Mutating a minibinder against an archaeal methyltransferase-like protein 5

Target, methyltransferase-like protein 5: MKKQQLEIALQKLAPLPKQSARLEQYATPAHVAADMLWEASTAGDIESKSVVDLGCGNGIFAIGAKMLGAKDALGVDLDPEAVRIANENAQALQLIVDFEEGDVTEVGGRFDTVLQNPPFGAQSKNADRAFIKKALELAPRAYSLHNDGTEEFVQQMVSSLGARAVAVKKYKFEIPYAFEFHRKPVETISVVLLRFER

Starting binder, 80 residues: GIEEYLQKAKDWLLEFVSKELADKIINWLKEEFKNLSEEEFRKSLYIFISRNSEGDKYVKVWVDGKVKLYDVKTGKEINQ

The site had two parts. A target loop, Pro176 to Glu180, paired with the binder's first strand and lay against its first helix. A target helix and the loop after it, roughly Glu7 to Lys18, met the binder's sheet. Nothing was measured in a lab: the structures were predicted, and every effect was judged from the modelled interface.

Each mutant was compared with the parent, meaning the best design up to that point. All mutations were in the binder.

1. The first mutant had phenylalanine in place of Leu45 and tyrosine in place of Ile47. Loop residue Leu45 had made a backbone hydrogen bond to target Lys18, while Ile47, on the first strand, had paired backbones with target Phe179 and packed against it. The mutant scored far below the parent and was dropped. It gave no reliable pose, so its contacts could not be read. Two added rings may have crowded the strand pairing, but neither could be blamed alone.

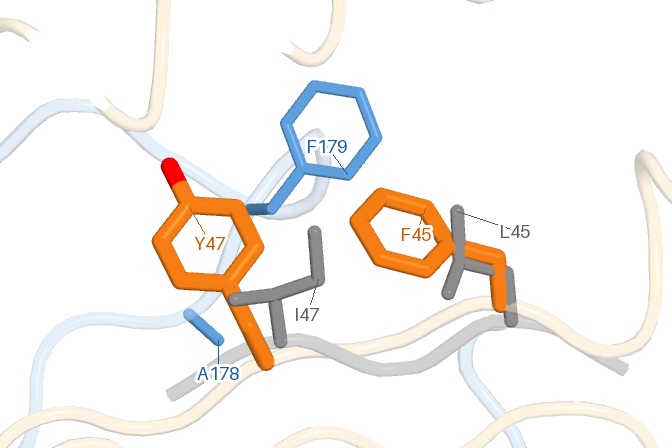
Tyrosine in place of Ile47 and phenylalanine in place of Leu45, overlaid on the parent's pose near target Ala178 and Phe179, with old side chains gray, new ones orange and target residues blue. These views use one predicted model apiece and draw its polar contacts as dashes; the discussion ignores those that don't recur across predictions.

2. Next came phenylalanine in place of Trp12 and glutamate in place of Phe48. From the first helix, Trp12 had rested on target Tyr177, Ala178 and Phe179; from the first strand, Phe48 had touched target Pro15 and Ala178. The modelled interaction got stronger, and this became the parent. Phe12 kept the tryptophan's partners, Glu48 lay against target Pro176, and binder Trp62 gained a hydrogen bond to the backbone of target Lys12, though several contacts with target Lys18 disappeared. Less bulk may have let the binder settle differently, with the credit belonging to either mutation or both.

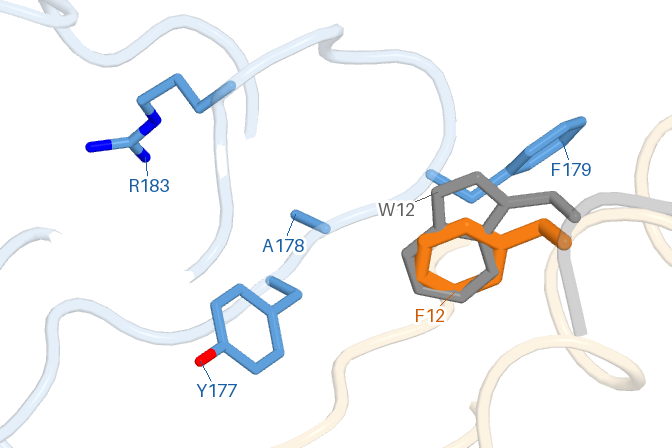
Phenylalanine in place of Trp12, with target Tyr177, Ala178, Phe179 and Arg183.

3. On the second strand, proline went in place of Lys57 and threonine in place of Lys60. Lys57 had no lasting target contact, whereas Lys60 had hydrogen-bonded to the backbone of target Gln11 and Leu13. The pair was predicted to be helpful, and both were carried forward. Pro57 made no steady contact either, but Thr60 and binder Glu48 now both hydrogen-bonded to target Gln11. Binder Ile78 also gained a backbone hydrogen bond to target Lys12. A better polar fit around the glutamine was a plausible reason, although the proline's share remained unknown.

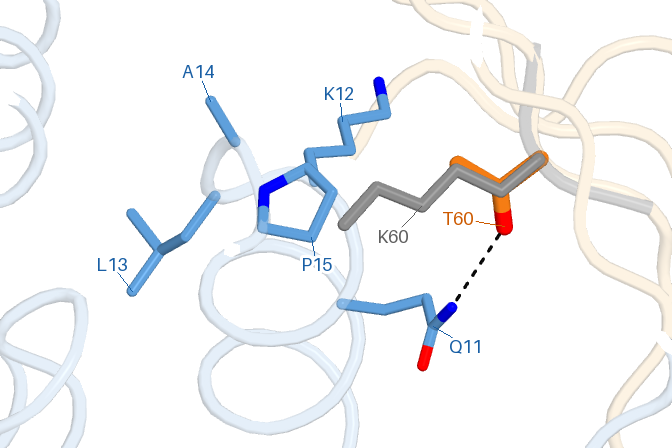
Threonine in place of Lys60, beside target Gln11 through Pro15.

4. This mutant carried tyrosine in place of Ile49, a first-strand residue that had paired backbones with target Tyr177 and packed on it. The mutation was predicted to be harmless but no help, so the parent stayed. Tyr49 preserved both interactions, and binder Phe12 additionally touched target His182. The position probably worked mainly through its backbone, which either residue could supply.

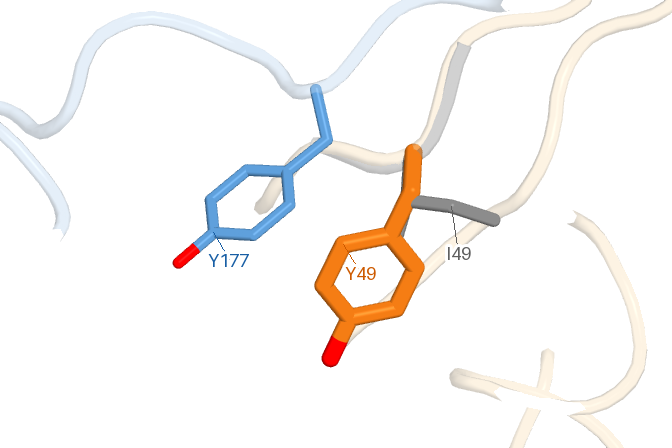
Tyrosine in place of Ile49, next to target Tyr177.

5. Glycine went in place of Ser50, which had sat against target Pro176 from the first strand. This mutant scored above the parent and replaced it. Gly50 hardly reached the proline, and binder Arg51 lost its salt bridge to target Glu174, so the contacts did not explain the gain. Removing the side chain may have eased a tight spot or freed the backbone.

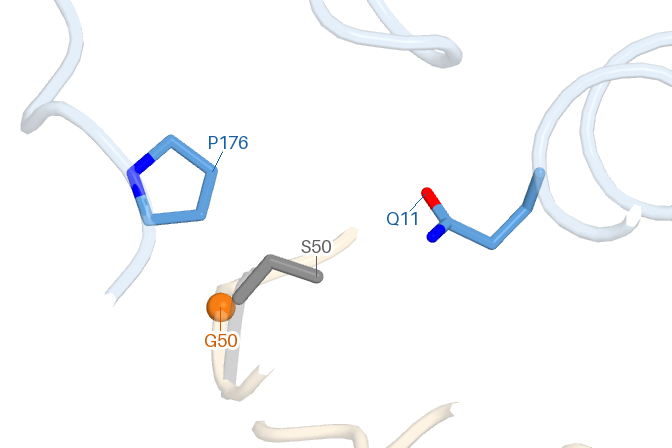
Glycine in place of Ser50, with target Gln11 and Pro176.

6. Valine was tried in place of Ile47, the backbone and packing partner of target Phe179. The modelled interaction stayed about the same, and isoleucine was retained. Val47 kept both contacts, and binder Leu45 also touched the target ring. Both residues are beta-branched and suit strands, which likely made them interchangeable here.

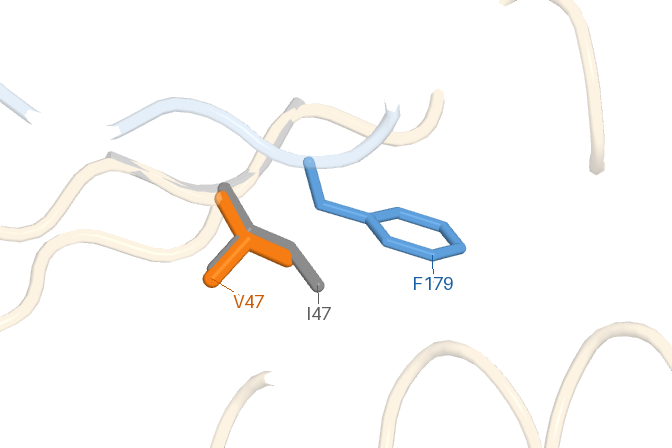
Valine in place of Ile47, against target Phe179.

7. On the third strand, tyrosine went in place of Val67, which had packed on target Lys12. The mutation was expected to hurt badly and was discarded. Tyr67 still touched the lysine, so no lost contact accounted for the drop. The ring may simply have been too large for the position.

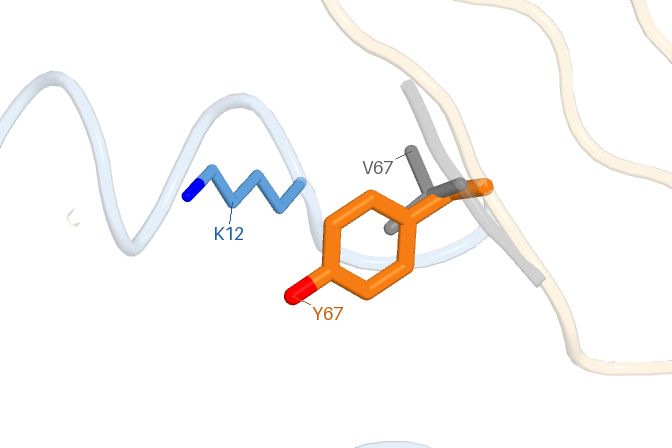
Tyrosine in place of Val67, beside target Lys12.

8. The next mutation put tyrosine in place of Trp62. This second-strand residue had covered target Lys12 through Pro15 and hydrogen-bonded to the backbone of Lys12 and Leu13. The modelled interaction got weaker, so tryptophan stayed. Tyr62 kept those contacts and even added a hydrogen bond to the backbone of target Gln11. The broader indole perhaps fitted this stretch better, something a tally of partners would miss.

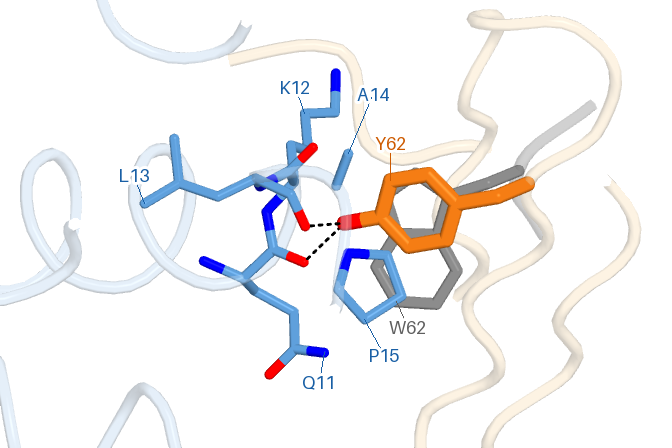
Tyrosine in place of Trp62, along target Gln11 through Pro15.

9. Tyrosine in place of Ile49 came up again, now in the parent containing Gly50, where the isoleucine's only steady contact was its backbone pairing with target Tyr177. The mutant scored level with the parent and was not kept. Tyr49 held the pairing and added packing on the target ring, again suggesting that this side chain mattered little.

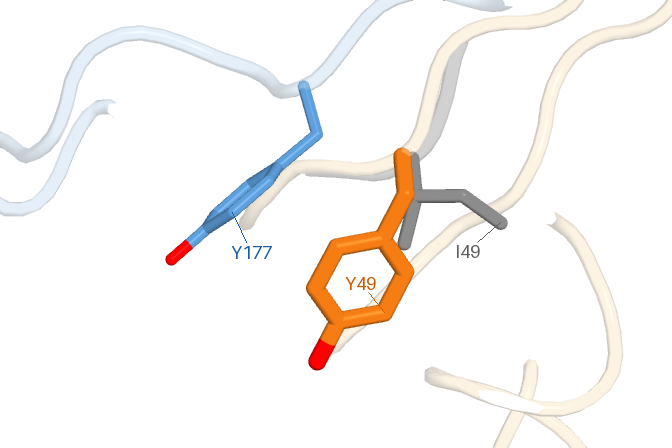
Tyrosine in place of Ile49 in the Gly50 parent, with target Tyr177.

10. This mutant combined valine in place of Phe12 with asparagine in place of Leu69. Phe12 had spanned target Tyr177 to Phe179, and third-strand Leu69 had packed on target Gln11 and Lys12. The combination was predicted to be harmful and was set aside. Val12 reached only Phe179, Asn69 merely grazed its partners, and binder Tyr58 lost a hydrogen bond to target Gln11. Nonpolar packing had thinned on both parts of the site, and either loss could have been responsible.

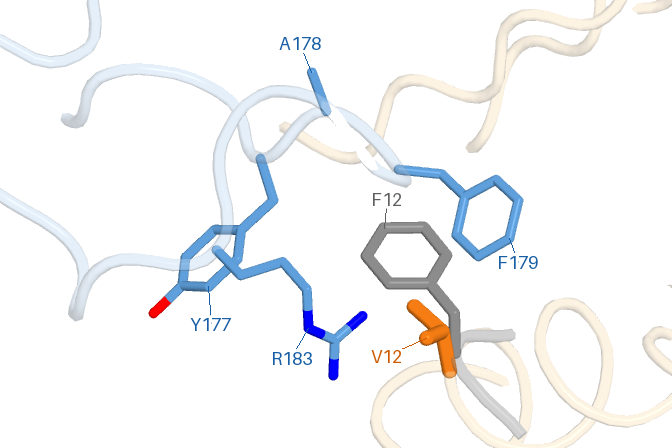
Valine in place of Phe12, with target Tyr177, Ala178, Phe179 and Arg183.

11. Phenylalanine was then tested in place of Leu69, the neighbor of target Gln11 and Lys12. It scored below the parent, which kept its leucine. Phe69 touched both residues and reached target Ile8 too. Extra contact was evidently not enough; a rigid ring may have fitted the helix surface less well than leucine.

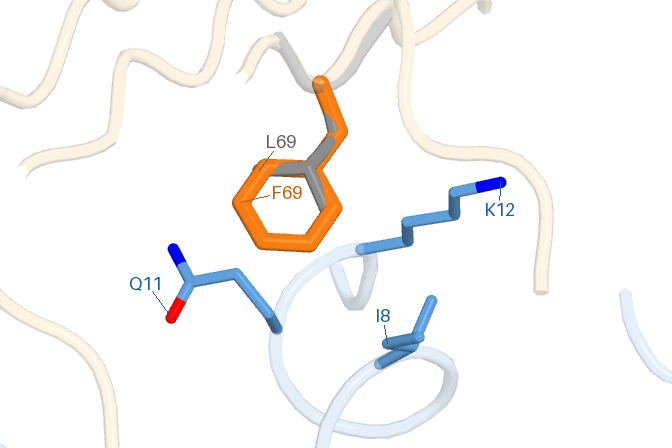
Phenylalanine in place of Leu69, facing target Ile8, Gln11 and Lys12.

12. Serine went in place of Tyr46 and valine in place of Leu69. First-strand Tyr46 had lain on target Pro15 and Pro17, and Leu69 on target Gln11 and Lys12. These mutations were expected to hurt and were not carried forward. Ser46 only brushed Pro15, Val69 touched just Lys12, and binder Trp62 stopped packing on that lysine. Aromatic rings stack well on prolines, so losing the tyrosine was a plausible cost, but it could not be separated from shortening the leucine.

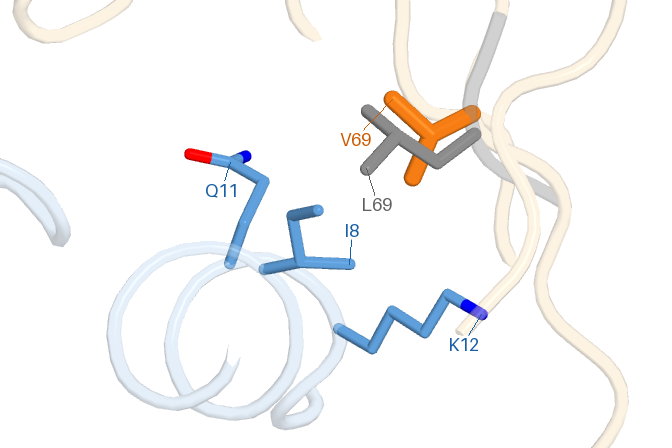
Valine in place of Leu69, near target Ile8, Gln11 and Lys12.

13. Another mutant had tryptophan in place of Phe12 and serine in place of Glu48. Phe12 had packed on target Tyr177 to Phe179, while Glu48 had hydrogen-bonded to target Gln11 and touched Pro176. The modelled interaction weakened, leaving the parent unchanged. Trp12 kept the same partners, but Ser48 lost the hydrogen bond and scarcely met target Pro176 and Tyr177. That pointed toward the serine being too short, without clearing the tryptophan.

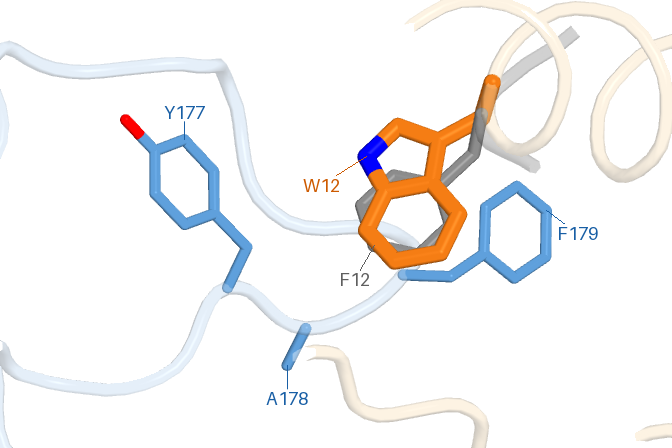
Tryptophan in place of Phe12, against target Tyr177, Ala178 and Phe179.

14. Histidine in place of Phe16 was paired with phenylalanine in place of Ile47. Phe16, on the first helix, had packed on target Tyr177, and Ile47 had paired with and packed on target Phe179. The mutant scored below the parent and was dropped. Both new residues kept those contacts, although binder Trp62 lost its hydrogen bond to the backbone of target Leu13. A more polar ring at 16 or extra bulk at 47 could each have disturbed the fit.

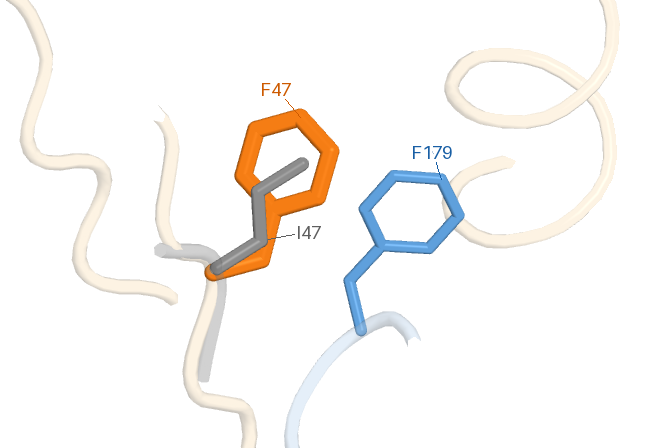
Phenylalanine in place of Ile47, beside target Phe179.

15. Leucine went in place of Val67, which had rested on target Lys12. The mutation was predicted to be very harmful, and valine stayed. Leu67 still touched the lysine, but binder Trp62 lost its hydrogen bond to the backbone of target Leu13. Together with the tyrosine result, this suggested that the position needed a compact or beta-branched side chain.

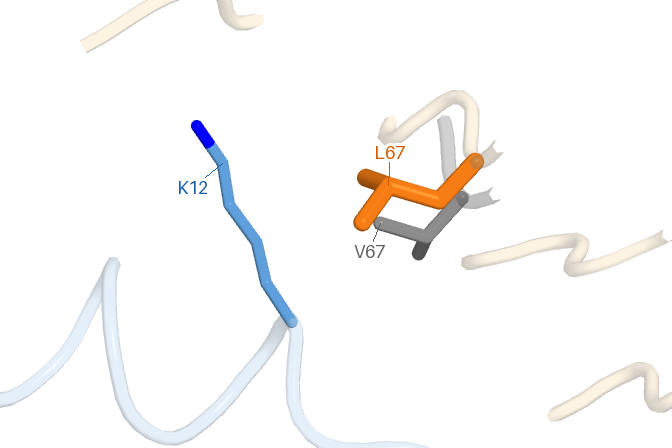
Leucine in place of Val67, next to target Lys12.

16. Lysine was tried in place of Glu15, a first-helix residue with no lasting target contact. The charge reversal was predicted to be harmless, with no gain, and was not kept. Lys15 only grazed target His182, so the position was probably too peripheral for its charge to matter much.

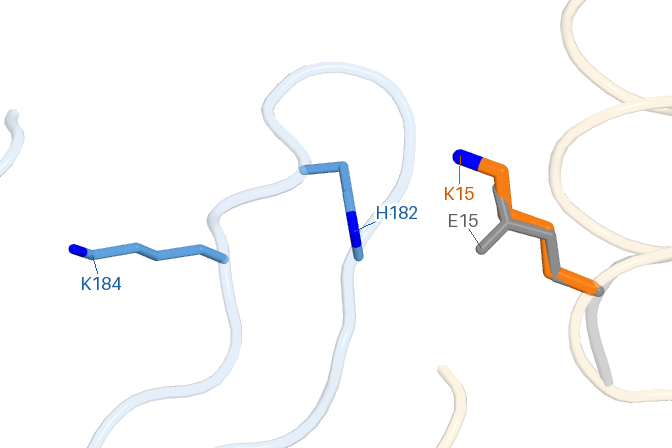
Lysine in place of Glu15, near target His182 and Lys184.

The best design overall was mutant 5, which scored far above the start and had a confidently predicted interface. It carried phenylalanine in place of Trp12, glutamate in place of Phe48, glycine in place of Ser50, proline in place of Lys57 and threonine in place of Lys60.

Final binder: GIEEYLQKAKDFLLEFVSKELADKIINWLKEEFKNLSEEEFRKSLYIEIGRNSEGDPYVTVWVDGKVKLYDVKTGKEINQ

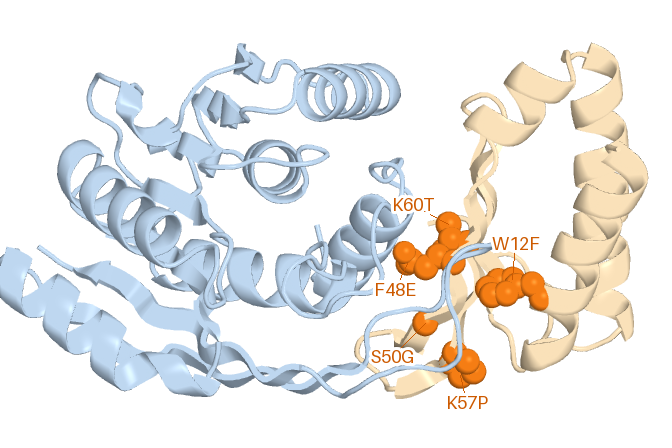
The whole final complex, with the target pale blue, the binder pale orange and side chains that differ from the start as orange spheres.

At the target's Pro176 to Phe179 loop, the predictions favored backbone pairing through binder positions 47 and 49, backed by helix packing from Tyr5, Lys8, Ala9, Phe12 and Phe16. Position 47 accepted isoleucine or valine, position 49 accepted isoleucine or tyrosine, and glycine was preferred to serine at 50.

On the other part of the site, they favored hydrogen-bonding side chains around target Gln11 (binder Glu48, Tyr58 and Thr60), tryptophan at 62 across target Lys12 to Pro15, and valine at 67 and leucine at 69 against target Lys12. Binder Tyr46 covered target Pro15 and Pro17.

The clearest thing to avoid was a larger residue at 67, followed by tyrosine at 62 and phenylalanine at 69. Rings at 47 and small residues at 12, 46, 48 or 69 also fared poorly, but only within double mutants. Across this site, the predictions favored a well-matched side chain over one that merely touched more residues.